# Fitting a nanobody to a T9SS sorting domain

A site built from strands and loops poses a mixed chemical problem. Its nonpolar side chains need covering, while its backbone groups and charges give up water only at a cost unless they find new partners. The target here was a bacterial T9SS type A sorting domain-containing protein, and the binder was a 123-residue nanobody. Every structure and binding effect described was computed, not measured.

Target sequence: MKRLESYHLSQNYPNPFNPCTEISYHLPKPSFVTLKVYDVLGREMMTLVNEKKPAGTYKINLNALGLESGIYFYQLKTEDFTEKKKMILLK

Starting nanobody: QVQLVESGGGLVQAGGSLRLSCAASGAVSSLIVMTWFRQAPGKEREFVAAVMVDDGNKTYLPSVKGRFTISRDNAKNTVYLQMSSLKPEDTAVYYCGGYILDLGGGGKLKLYWGQGTQVTVSS

Predicted complex (target, then binder):
Amino acid sequence: MKRLESYHLSQNYPNPFNPCTEISYHLPKPSFVTLKVYDVLGREMMTLVNEKKPAGTYKINLNALGLESGIYFYQLKTEDFTEKKKMILLK
Amino acid sequence: QVQLVESGGGLVQAGGSLRLSCAASGAVSSLIVMTWFRQAPGKEREFVAAVMVDDGNKTYLPSVKGRFTISRDNAKNTVYLQMSSLKPEDTAVYYCGGYILDLGGGGKLKLYWGQGTQVTVSS
């Protein structure tokens, strides 16, 4: 059985999306995780995760009905890992 | 400003096929995403498909995935919707849409759409 040995943040799918998309990430060890959505100006739009989580693979469904059509970023952050990805909302 | 003109609608029997076309003009170099929407009588407008202008990535409404294909001619300002295995439930006015960056900044997109083309699927 293959195991992920590192942090991973996936590209959301579908992308572009309207108005729902799925974001997956992997934690190789227990971590305090933030997963937040930002606009292109760096303004925080949503918080999707803000808690301790055990090692494992997680999937989050994002419903962006409250946001305007646009370009957004989502960022996964832990003590040992930070990565962000771009996503395109169509409404 | 972008102008969008749809064509190719018509009457077709269930199981049939149609190809819709959408010609874009005006500030077409500003387009980020091109889309198809549809609206049936008494229903809300429904997203059908989108294609990214830069890399060609595509998204579909689940109920049409596998039956409809969005495509864009790389040399132009034309997007297509190939519809096959049509069902009476696909009956609607189909609108072509184009998203461009809003002048206000912040990464917001503004949608422009045309007058639509009627697709009627008889049983």
């Amino acid at each position: 059985m293959k195991r992920l040995e590192s942090y991973h943040l996936s590209q959301n799918y579908p992308n572009p999306f309207n108005p729902c998309t799925e974001i997956s990430y992997h934690l190789p060890k227990p971590s305090f995780v933030t997963l937040k959505v930002y606009d292109v100006l760096g303004r925080e739009m949503m918080t999707l995760v803000n808690e301790k989580k055990p090692a494992g693979t997680y999937k989050i469904n994002l419903n962006a009905l409250g946001l305007e059509s646009g370009i957004y970023f989502y960022q996964l952050k832990t003590e040992d890992f930070t990565e962000k990805k771009k996503m395109i909302l169509l409404k | 400003q972008v102008q969008l003109v749809e064509s190719g609608g018509g009457l077709v029997q269930a199981g049939g096929s149609l190809r819709l076309s959408c010609a874009a003009s005006g500030a077409v170099s500003s387009l980020i995403v091109m889309t198809w929407f549809r609206q049936a009588p008494g229903k809300e407008r429904e997203f059908v498909a989108a294609v990214m202008v830069d890399d060609g990535n595509k998204t579909y409404l689940p109920s049409v995935k596998g039956r409809f294909t969005i495509s864009r001619d790389n040399a132009k300002n034309t997007v297509y919707l190939q519809m096959s295995s049509l069902k009476p439930e696909d009956t609607a006015v189909y609108y072509c849409g184009g998203y461009i960056l809003d002048l206000g900044g912040g990464g917001k997109l503004k949608l422009y759409w045309g007058q639509g083309t009627q697709v009627t699927v008889s049983s």

Numbering runs sequentially along each chain, without an antibody scheme. All substitutions were in the binder, and each design was compared with the parent sequence, meaning the best one up to that point.

## 1. Y99R/L101R/G106I/L109I

All four positions lay in CDR3. Y99 packed against target S69 and L90 and hydrogen-bonded to the target K91 backbone. L109 rested on target S69 and G70, sharing a backbone hydrogen bond with S69. L101 only grazed target I71, and G106 target D39, V40 and L41.

Introduced into the parent sequence, these substitutions produced a large loss in predicted binding. No reliable pose emerged. Putting a charge where a ring had covered leucine may have been costly, but no single change could be blamed.

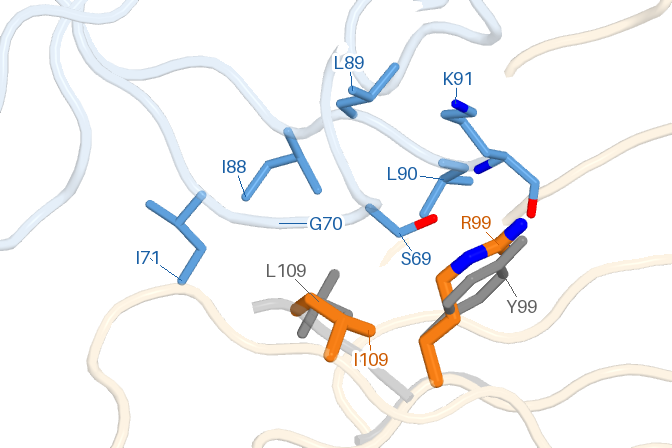
L109I and Y99R laid onto the parent's pose near target S69, G70 and L90, with old side chains gray, new ones orange and target residues blue. Dashes in these pictures mark polar contacts in a single prediction; the discussion ignores those that don't recur across predictions.

## 2. M52F/Y99Q

M52, in CDR2, lay against target P16 and I88, while Y99 covered target S69 and L90. Grafting M52F/Y99Q onto the parent greatly loosened its predicted grip, and the binder could not be placed with confidence. Phenylalanine is more rigid than methionine, and glutamine offers less nonpolar surface than tyrosine; either could have mattered.

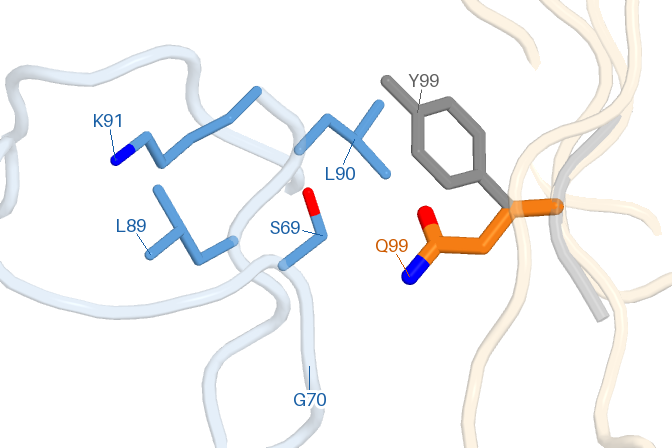
Y99Q laid onto the parent's pose near target S69, L90 and K91.

## 3. V33Y/M52L

V33, in CDR1, touched target L90, and M52 touched target P16 and I88. With V33Y/M52L, predicted binding got much worse, with no trustworthy pose. Leucine kept the nonpolar character of methionine, so crowding by the much larger tyrosine was a plausible, though unisolated, cause.

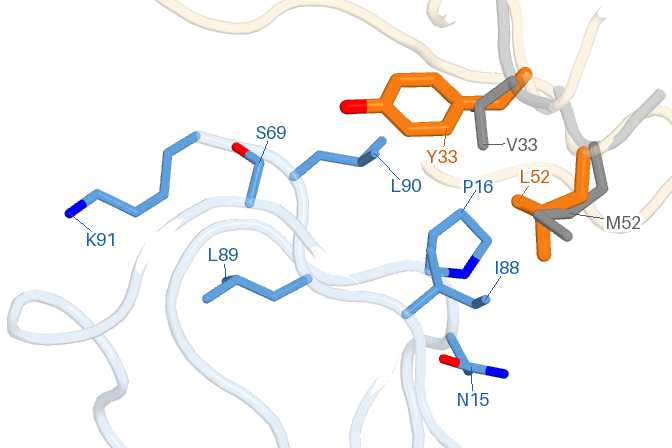
V33Y and M52L laid onto the parent's pose near target P16, I88 and L90.

## 4. V33I/Y99R/G107N/L109Y

V33 and Y99 shared target L90. G107 and L109 made backbone-to-backbone hydrogen bonds with target I71 and S69, respectively. Computed binding strength for this variant seemed far lower than for the parent, and its placement was uncertain. Backbone bonds need close approach, which the larger side chains might have hindered, although Y99 had also been replaced.

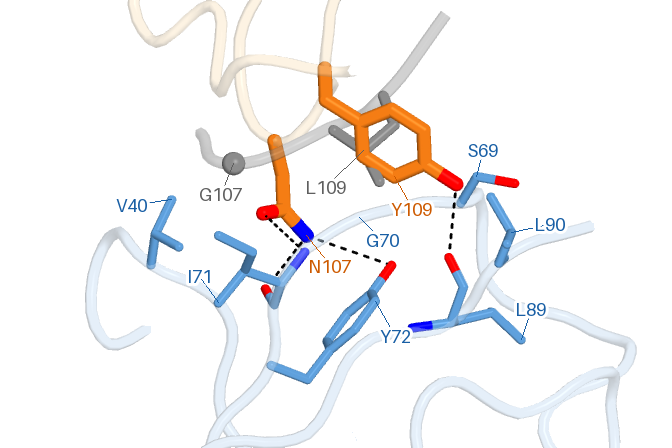
L109Y and G107N near target V40, S69, G70 and I71.

## 5. Y99Q/G106I/L109M/L111E

Y99 and L109 both packed on target S69. G106 brushed the target's D39–L41 loop, and L111 brushed target K91. It seemed that these substitutions left predicted affinity much lower. Without a dependable pose, there was no sign that the new glutamate could pair with that lysine, and the four effects could not be separated.

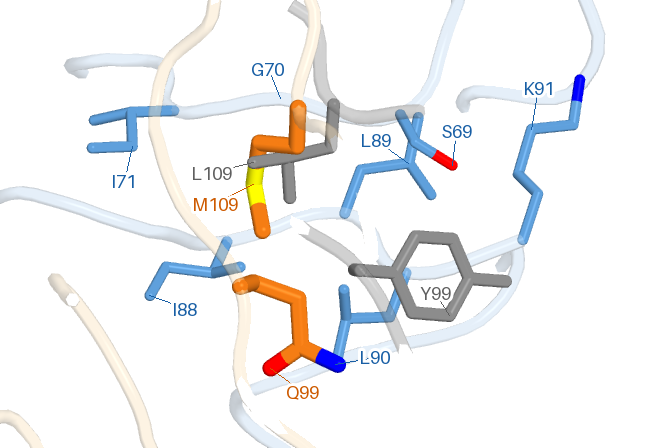
L109M and Y99Q near target S69, G70, L90 and K91.

## 6. M52E/T59G/Y99I/G106S

T59, in CDR2, packed on target P14 and hydrogen-bonded to the target P16 backbone. M52 covered target P16 and I88, Y99 covered target S69 and L90, and G106 skimmed the target's D39–L41 loop. As a result of these substitutions, much predicted affinity was lost, and no convincing complex formed. Likely costs included a carboxylate facing nonpolar residues and the removal of the threonine and tyrosine side chains.

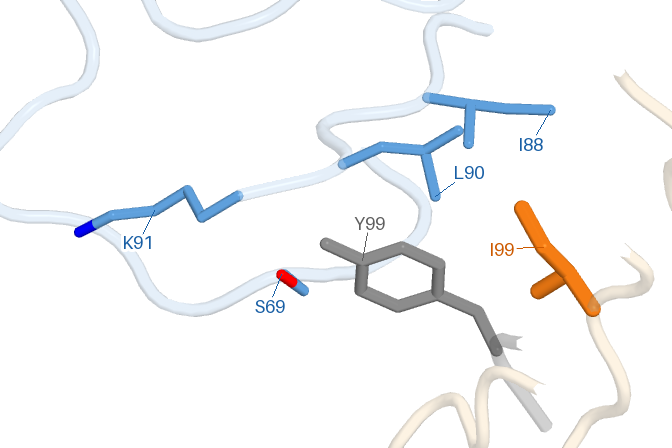
Y99I near target S69, I88, L90 and K91.

## 7. V33A/D54E

V33 packed on target L90, whereas D54, in CDR2, had no persistent target contact. Introduced into the parent, V33A/D54E produced a gain in predicted binding, and both substitutions were carried forward.

A33 still touched target L90, and E54 had no steady partner. A smaller side chain may have fitted more easily against the leucine, but the contacts did not explain the gain or assign it to either change.

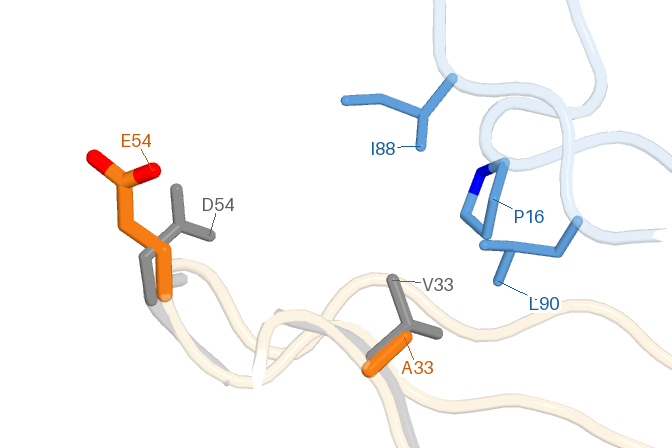
V33A and D54E with target P16, I88 and L90.

## 8. I32V

I32, in CDR1, made no lasting contact with the target. Grafting I32V onto the parent left its predicted grip about the same, and the parent was retained. Valine made no lasting contact either, so trimming one carbon away from the interface probably mattered little.

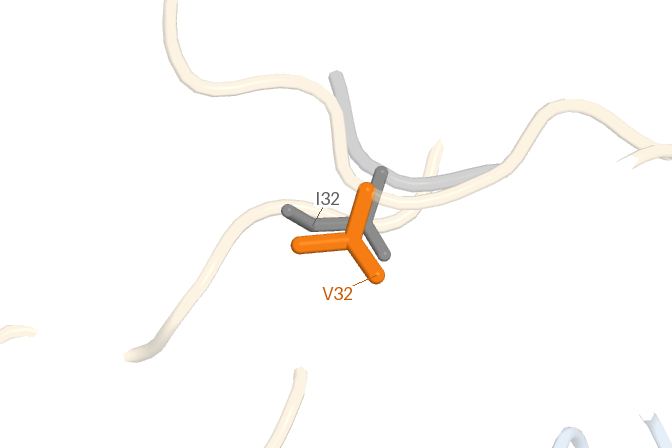
I32V, with no target residue close enough to be drawn.

## 9. Y99M

Y99 still packed on target S69 and L90 and bonded to the target K91 backbone. When it came to Y99M, predicted binding got far worse, and no credible pose remained.

This design isolated position 99. Methionine is nonpolar but has neither a flat ring nor a hydroxyl, suggesting that the site needed tyrosine's shape, its hydrogen bond, or both. That also fitted the earlier designs carrying arginine, glutamine or isoleucine here.

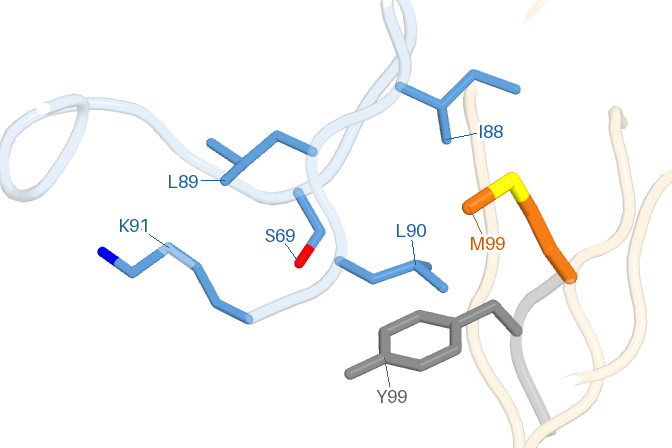
Y99M near target S69, L90 and K91.

## 10. M52Y/G106F/L109K/L111D

M52 packed on target P16 and I88, and L109 on target S69 and G70. G106 lightly touched the target's D39–L41 loop, and L111 target K91. Predicted binding strength for this variant seemed far below the parent's, with no reliable placement. Two new rings could have crowded the interface, and two new charges could have been costly to bury.

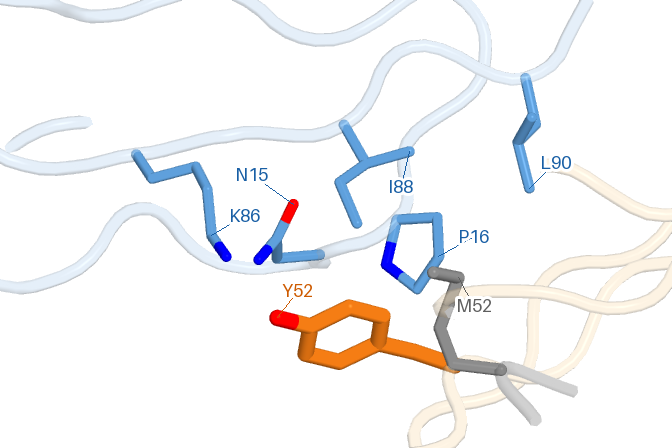
M52Y near target N15, P16 and I88.

## 11. G107M

G107 shared a backbone hydrogen bond with target I71. It seemed that G107M left predicted affinity lower.

M107 packed on target V40, but the bond to I71 disappeared. So did the backbone bond from L109 to target S69 and the packing of K108 on target E68. Making room for a side chain apparently disturbed the neighbouring stretch of CDR3.

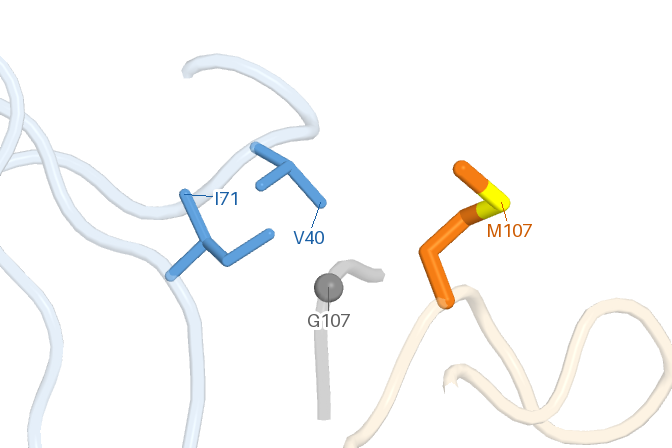
G107M with target V40 and I71.

## 12. G107I

The same glycine, bonded to the target I71 backbone, was next replaced by isoleucine. As a result of G107I, predicted affinity fell sharply.

I107 packed on target D39, V40 and L41 but lacked the backbone bond. Y99 also left target S69, and T59 left target P14. Branching close to the backbone was probably harder to accommodate than flexible methionine. In both cases, added packing accompanied weaker predicted binding.

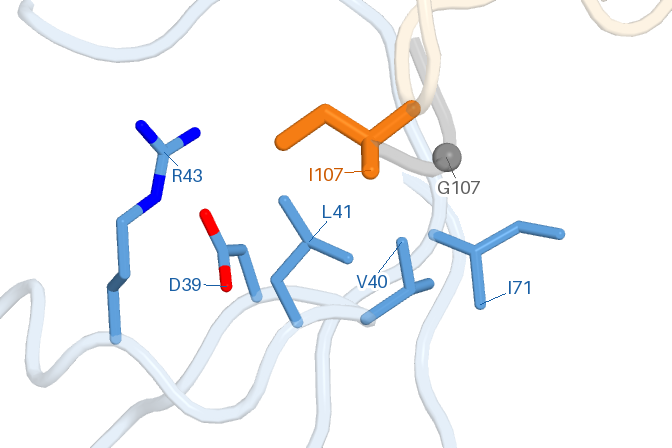
G107I with target D39, V40, L41 and I71.

## 13. M52I

M52 lay against target P16 and I88. Introduced into the parent, M52I produced a gain in predicted binding and was carried forward.

I52 kept both contacts and added target N15, while nearby E54 formed a salt bridge with target K86. The compact, branched side chain may have seated CDR2 more closely. Phenylalanine, leucine, glutamate and tyrosine had appeared here only alongside other changes, so their own effects remained unknown.

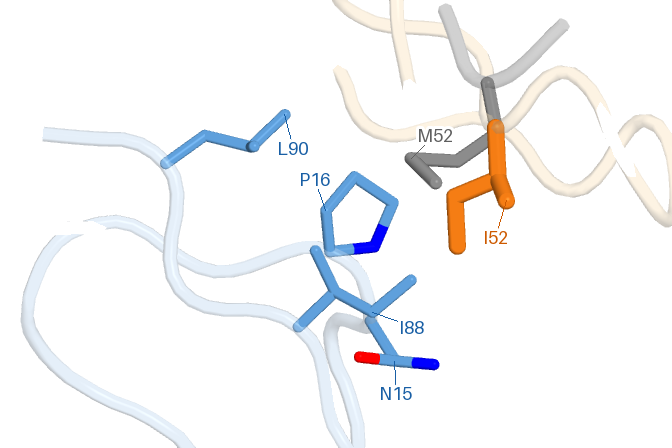
M52I with target N15, P16 and I88.

## 14. N57G/L101P/G106D/L111I

N57, in CDR2, hydrogen-bonded to the target N15 backbone. L101 grazed target I71, G106 grazed target D39, V40, L41 and I71, and L111 grazed target K91. Grafting these substitutions onto the parent improved its predicted grip, and all four were kept.

D106 packed on target L41 and formed a salt bridge with target R43, while binder K108 no longer sat near that like-charged arginine. G57 gave up the hydrogen bond, and P101 and I111 had no steady contacts. Better charge matching was a plausible explanation, although G106D was never tested alone.

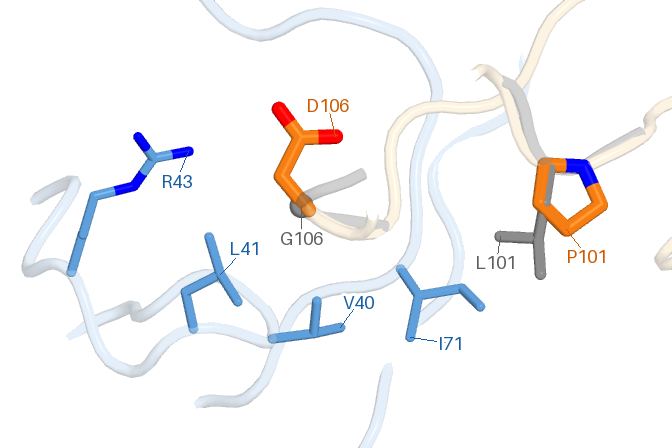
G106D and L101P with target V40, L41, R43 and I71.

## 15. V28T/D102R

Neither V28, in CDR1, nor D102, in CDR3, touched the target consistently. With V28T/D102R, predicted binding stayed roughly where it was, and the parent was retained.

T28 made no steady contact. R102 formed a salt bridge with target E68, but K108 lost its own bridge to that residue. K108 instead paired with target D39, packed on target Y72 and again approached target R43. The gains and losses seemed to cancel.

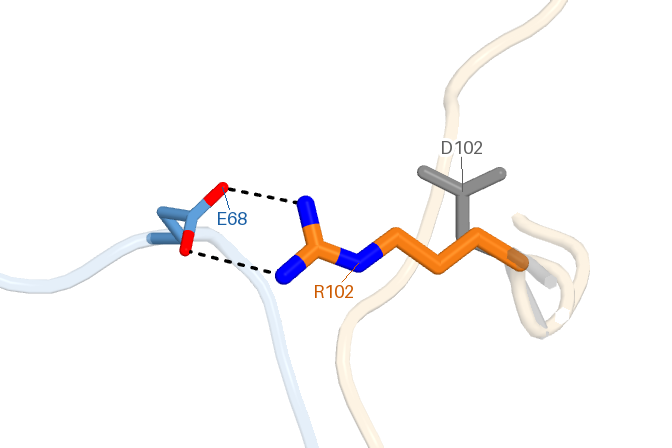
D102R with target E68.

## 16. E54F/G57V/T59V/G105L

E54 paired with target K86, and T59 packed on target P14 and P16 while bonding to the P16 backbone. G57 skimmed target N15 and P16, and G105 target V40 and L41. Computed binding strength for this variant seemed far lower than for the parent.

F54 lost the salt bridge, V59 kept only its packing on target P16, and V57 and L105 remained marginal. I52 lost target N15 and I88, although framework F37 gained target K91. Replacing polar partners with hydrocarbon probably unseated CDR2.

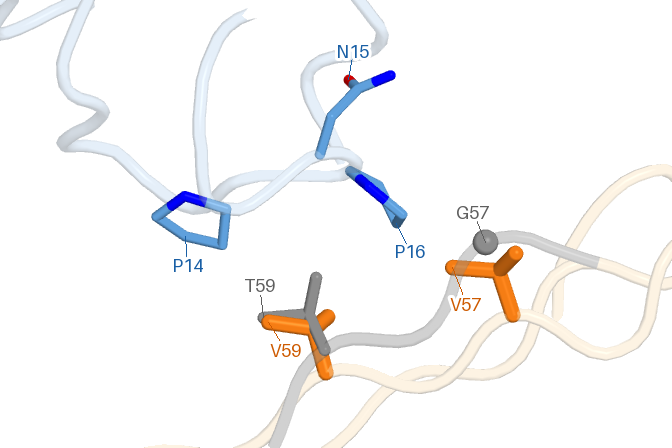
T59V and G57V with target P14, N15 and P16.

## 17. G105V

G105 made only glancing contact with target V40 and L41. It seemed that G105V left predicted affinity lower. V105 had no steady target contact, so the contacts explained little. Glycine may have permitted a turn in CDR3 that larger residues resisted.

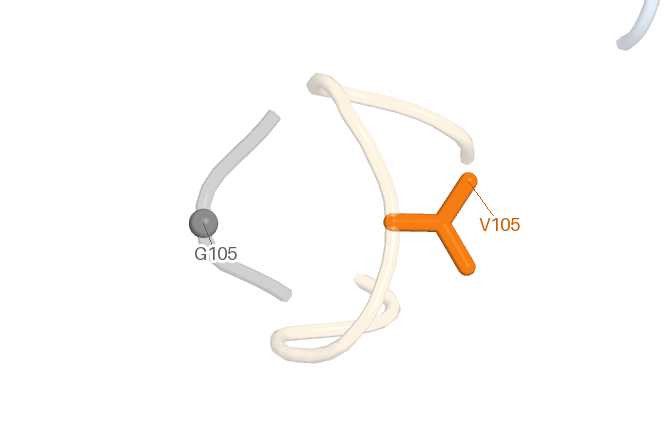
G105V, with the old binder laid onto the new pose and no target residue close enough to be drawn.

## 18. I52Y/Y99I

I52 packed on target N15, P16 and I88, while Y99 engaged target S69, L90 and K91. As a result of I52Y/Y99I, much predicted affinity was lost, and the pose became uncertain. The residue composition was unchanged, but each shape now faced a different surface. Given Y99M, losing Y99 could have been enough.

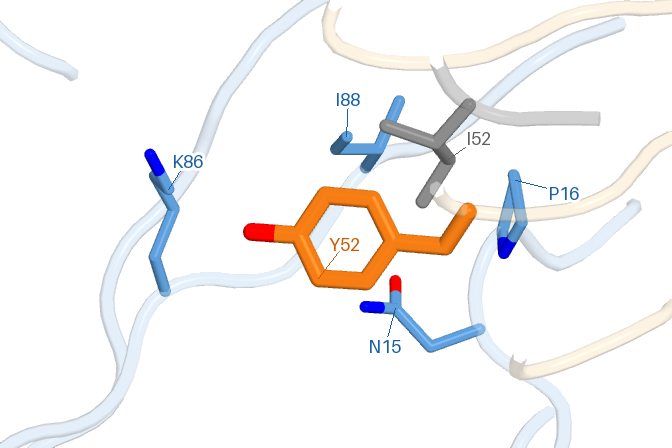
I52Y near target N15, P16, K86 and I88.

## 19. E54P/G57S/K58R/G107P

E54 paired with target K86, G57 and K58 brushed target N15 and P16, and G107 bonded to the target I71 backbone. Introduced into the parent, these substitutions produced a large loss in predicted binding, with no dependable pose. Proline has no charge to replace glutamate's, and it lacks glycine's backbone NH and flexibility, so either proline could have contributed.

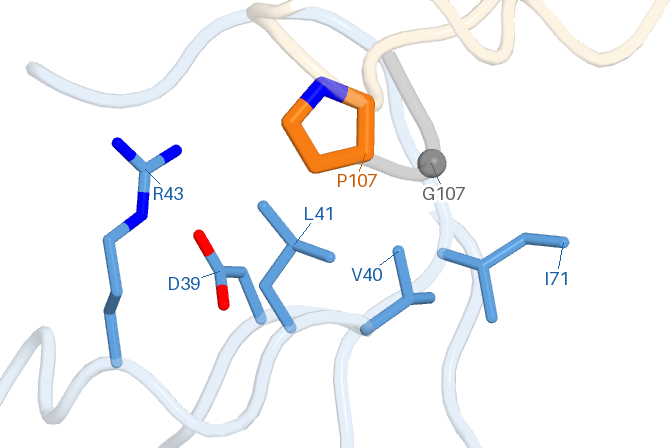
G107P near target D39, V40, L41 and I71.

## What the target wanted from a binder

Design 14 was the best overall, carrying V33A/M52I/D54E/N57G/L101P/G106D/L111I. Its predicted binding was far better than the starting nanobody's, although its modelled interface was only moderately confident.

Final nanobody: QVQLVESGGGLVQAGGSLRLSCAASGAVSSLIAMTWFRQAPGKEREFVAAVIVEDGGKTYLPSVKGRFTISRDNAKNTVYLQMSSLKPEDTAVYYCGGYIPDLGGDGKLKIYWGQGTQVTVSS

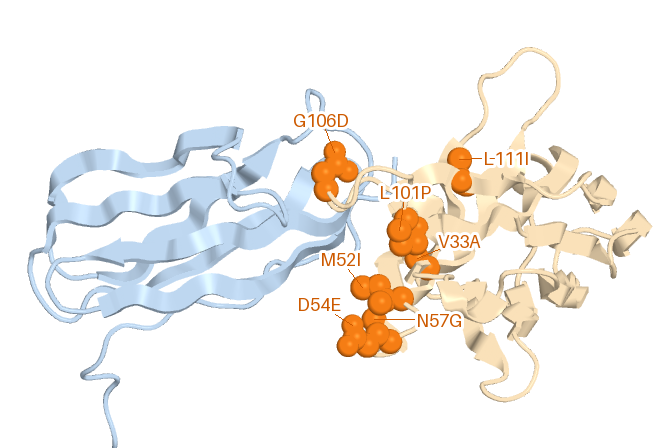
The final complex, with the target pale blue, the binder pale orange and side chains that differ from the start shown as orange spheres.

The predictions most clearly favored tyrosine at binder position 99, against target S69, L90 and K91, and glycine at 107, bonded to the target I71 backbone. They also favored isoleucine at 52, over target N15, P16 and I88, and glycine at 105.

Other preferences were less certain because they were never isolated. These were a small residue at 33 beside target L90, threonine at 59 against target P14 and P16, and leucine at 109 along target S69 and G70. The best model also matched charges, pairing binder E54, D106 and K108 with target K86, R43 and E68, respectively, while framework K65 hydrogen-bonded to target Y13.

The predictions argued against replacing Y99, adding bulk at 105 or 107, and stripping the polar groups from CDR2. Extra packing did not pay when it cost a backbone hydrogen bond, nor did a new salt bridge when it displaced an existing one.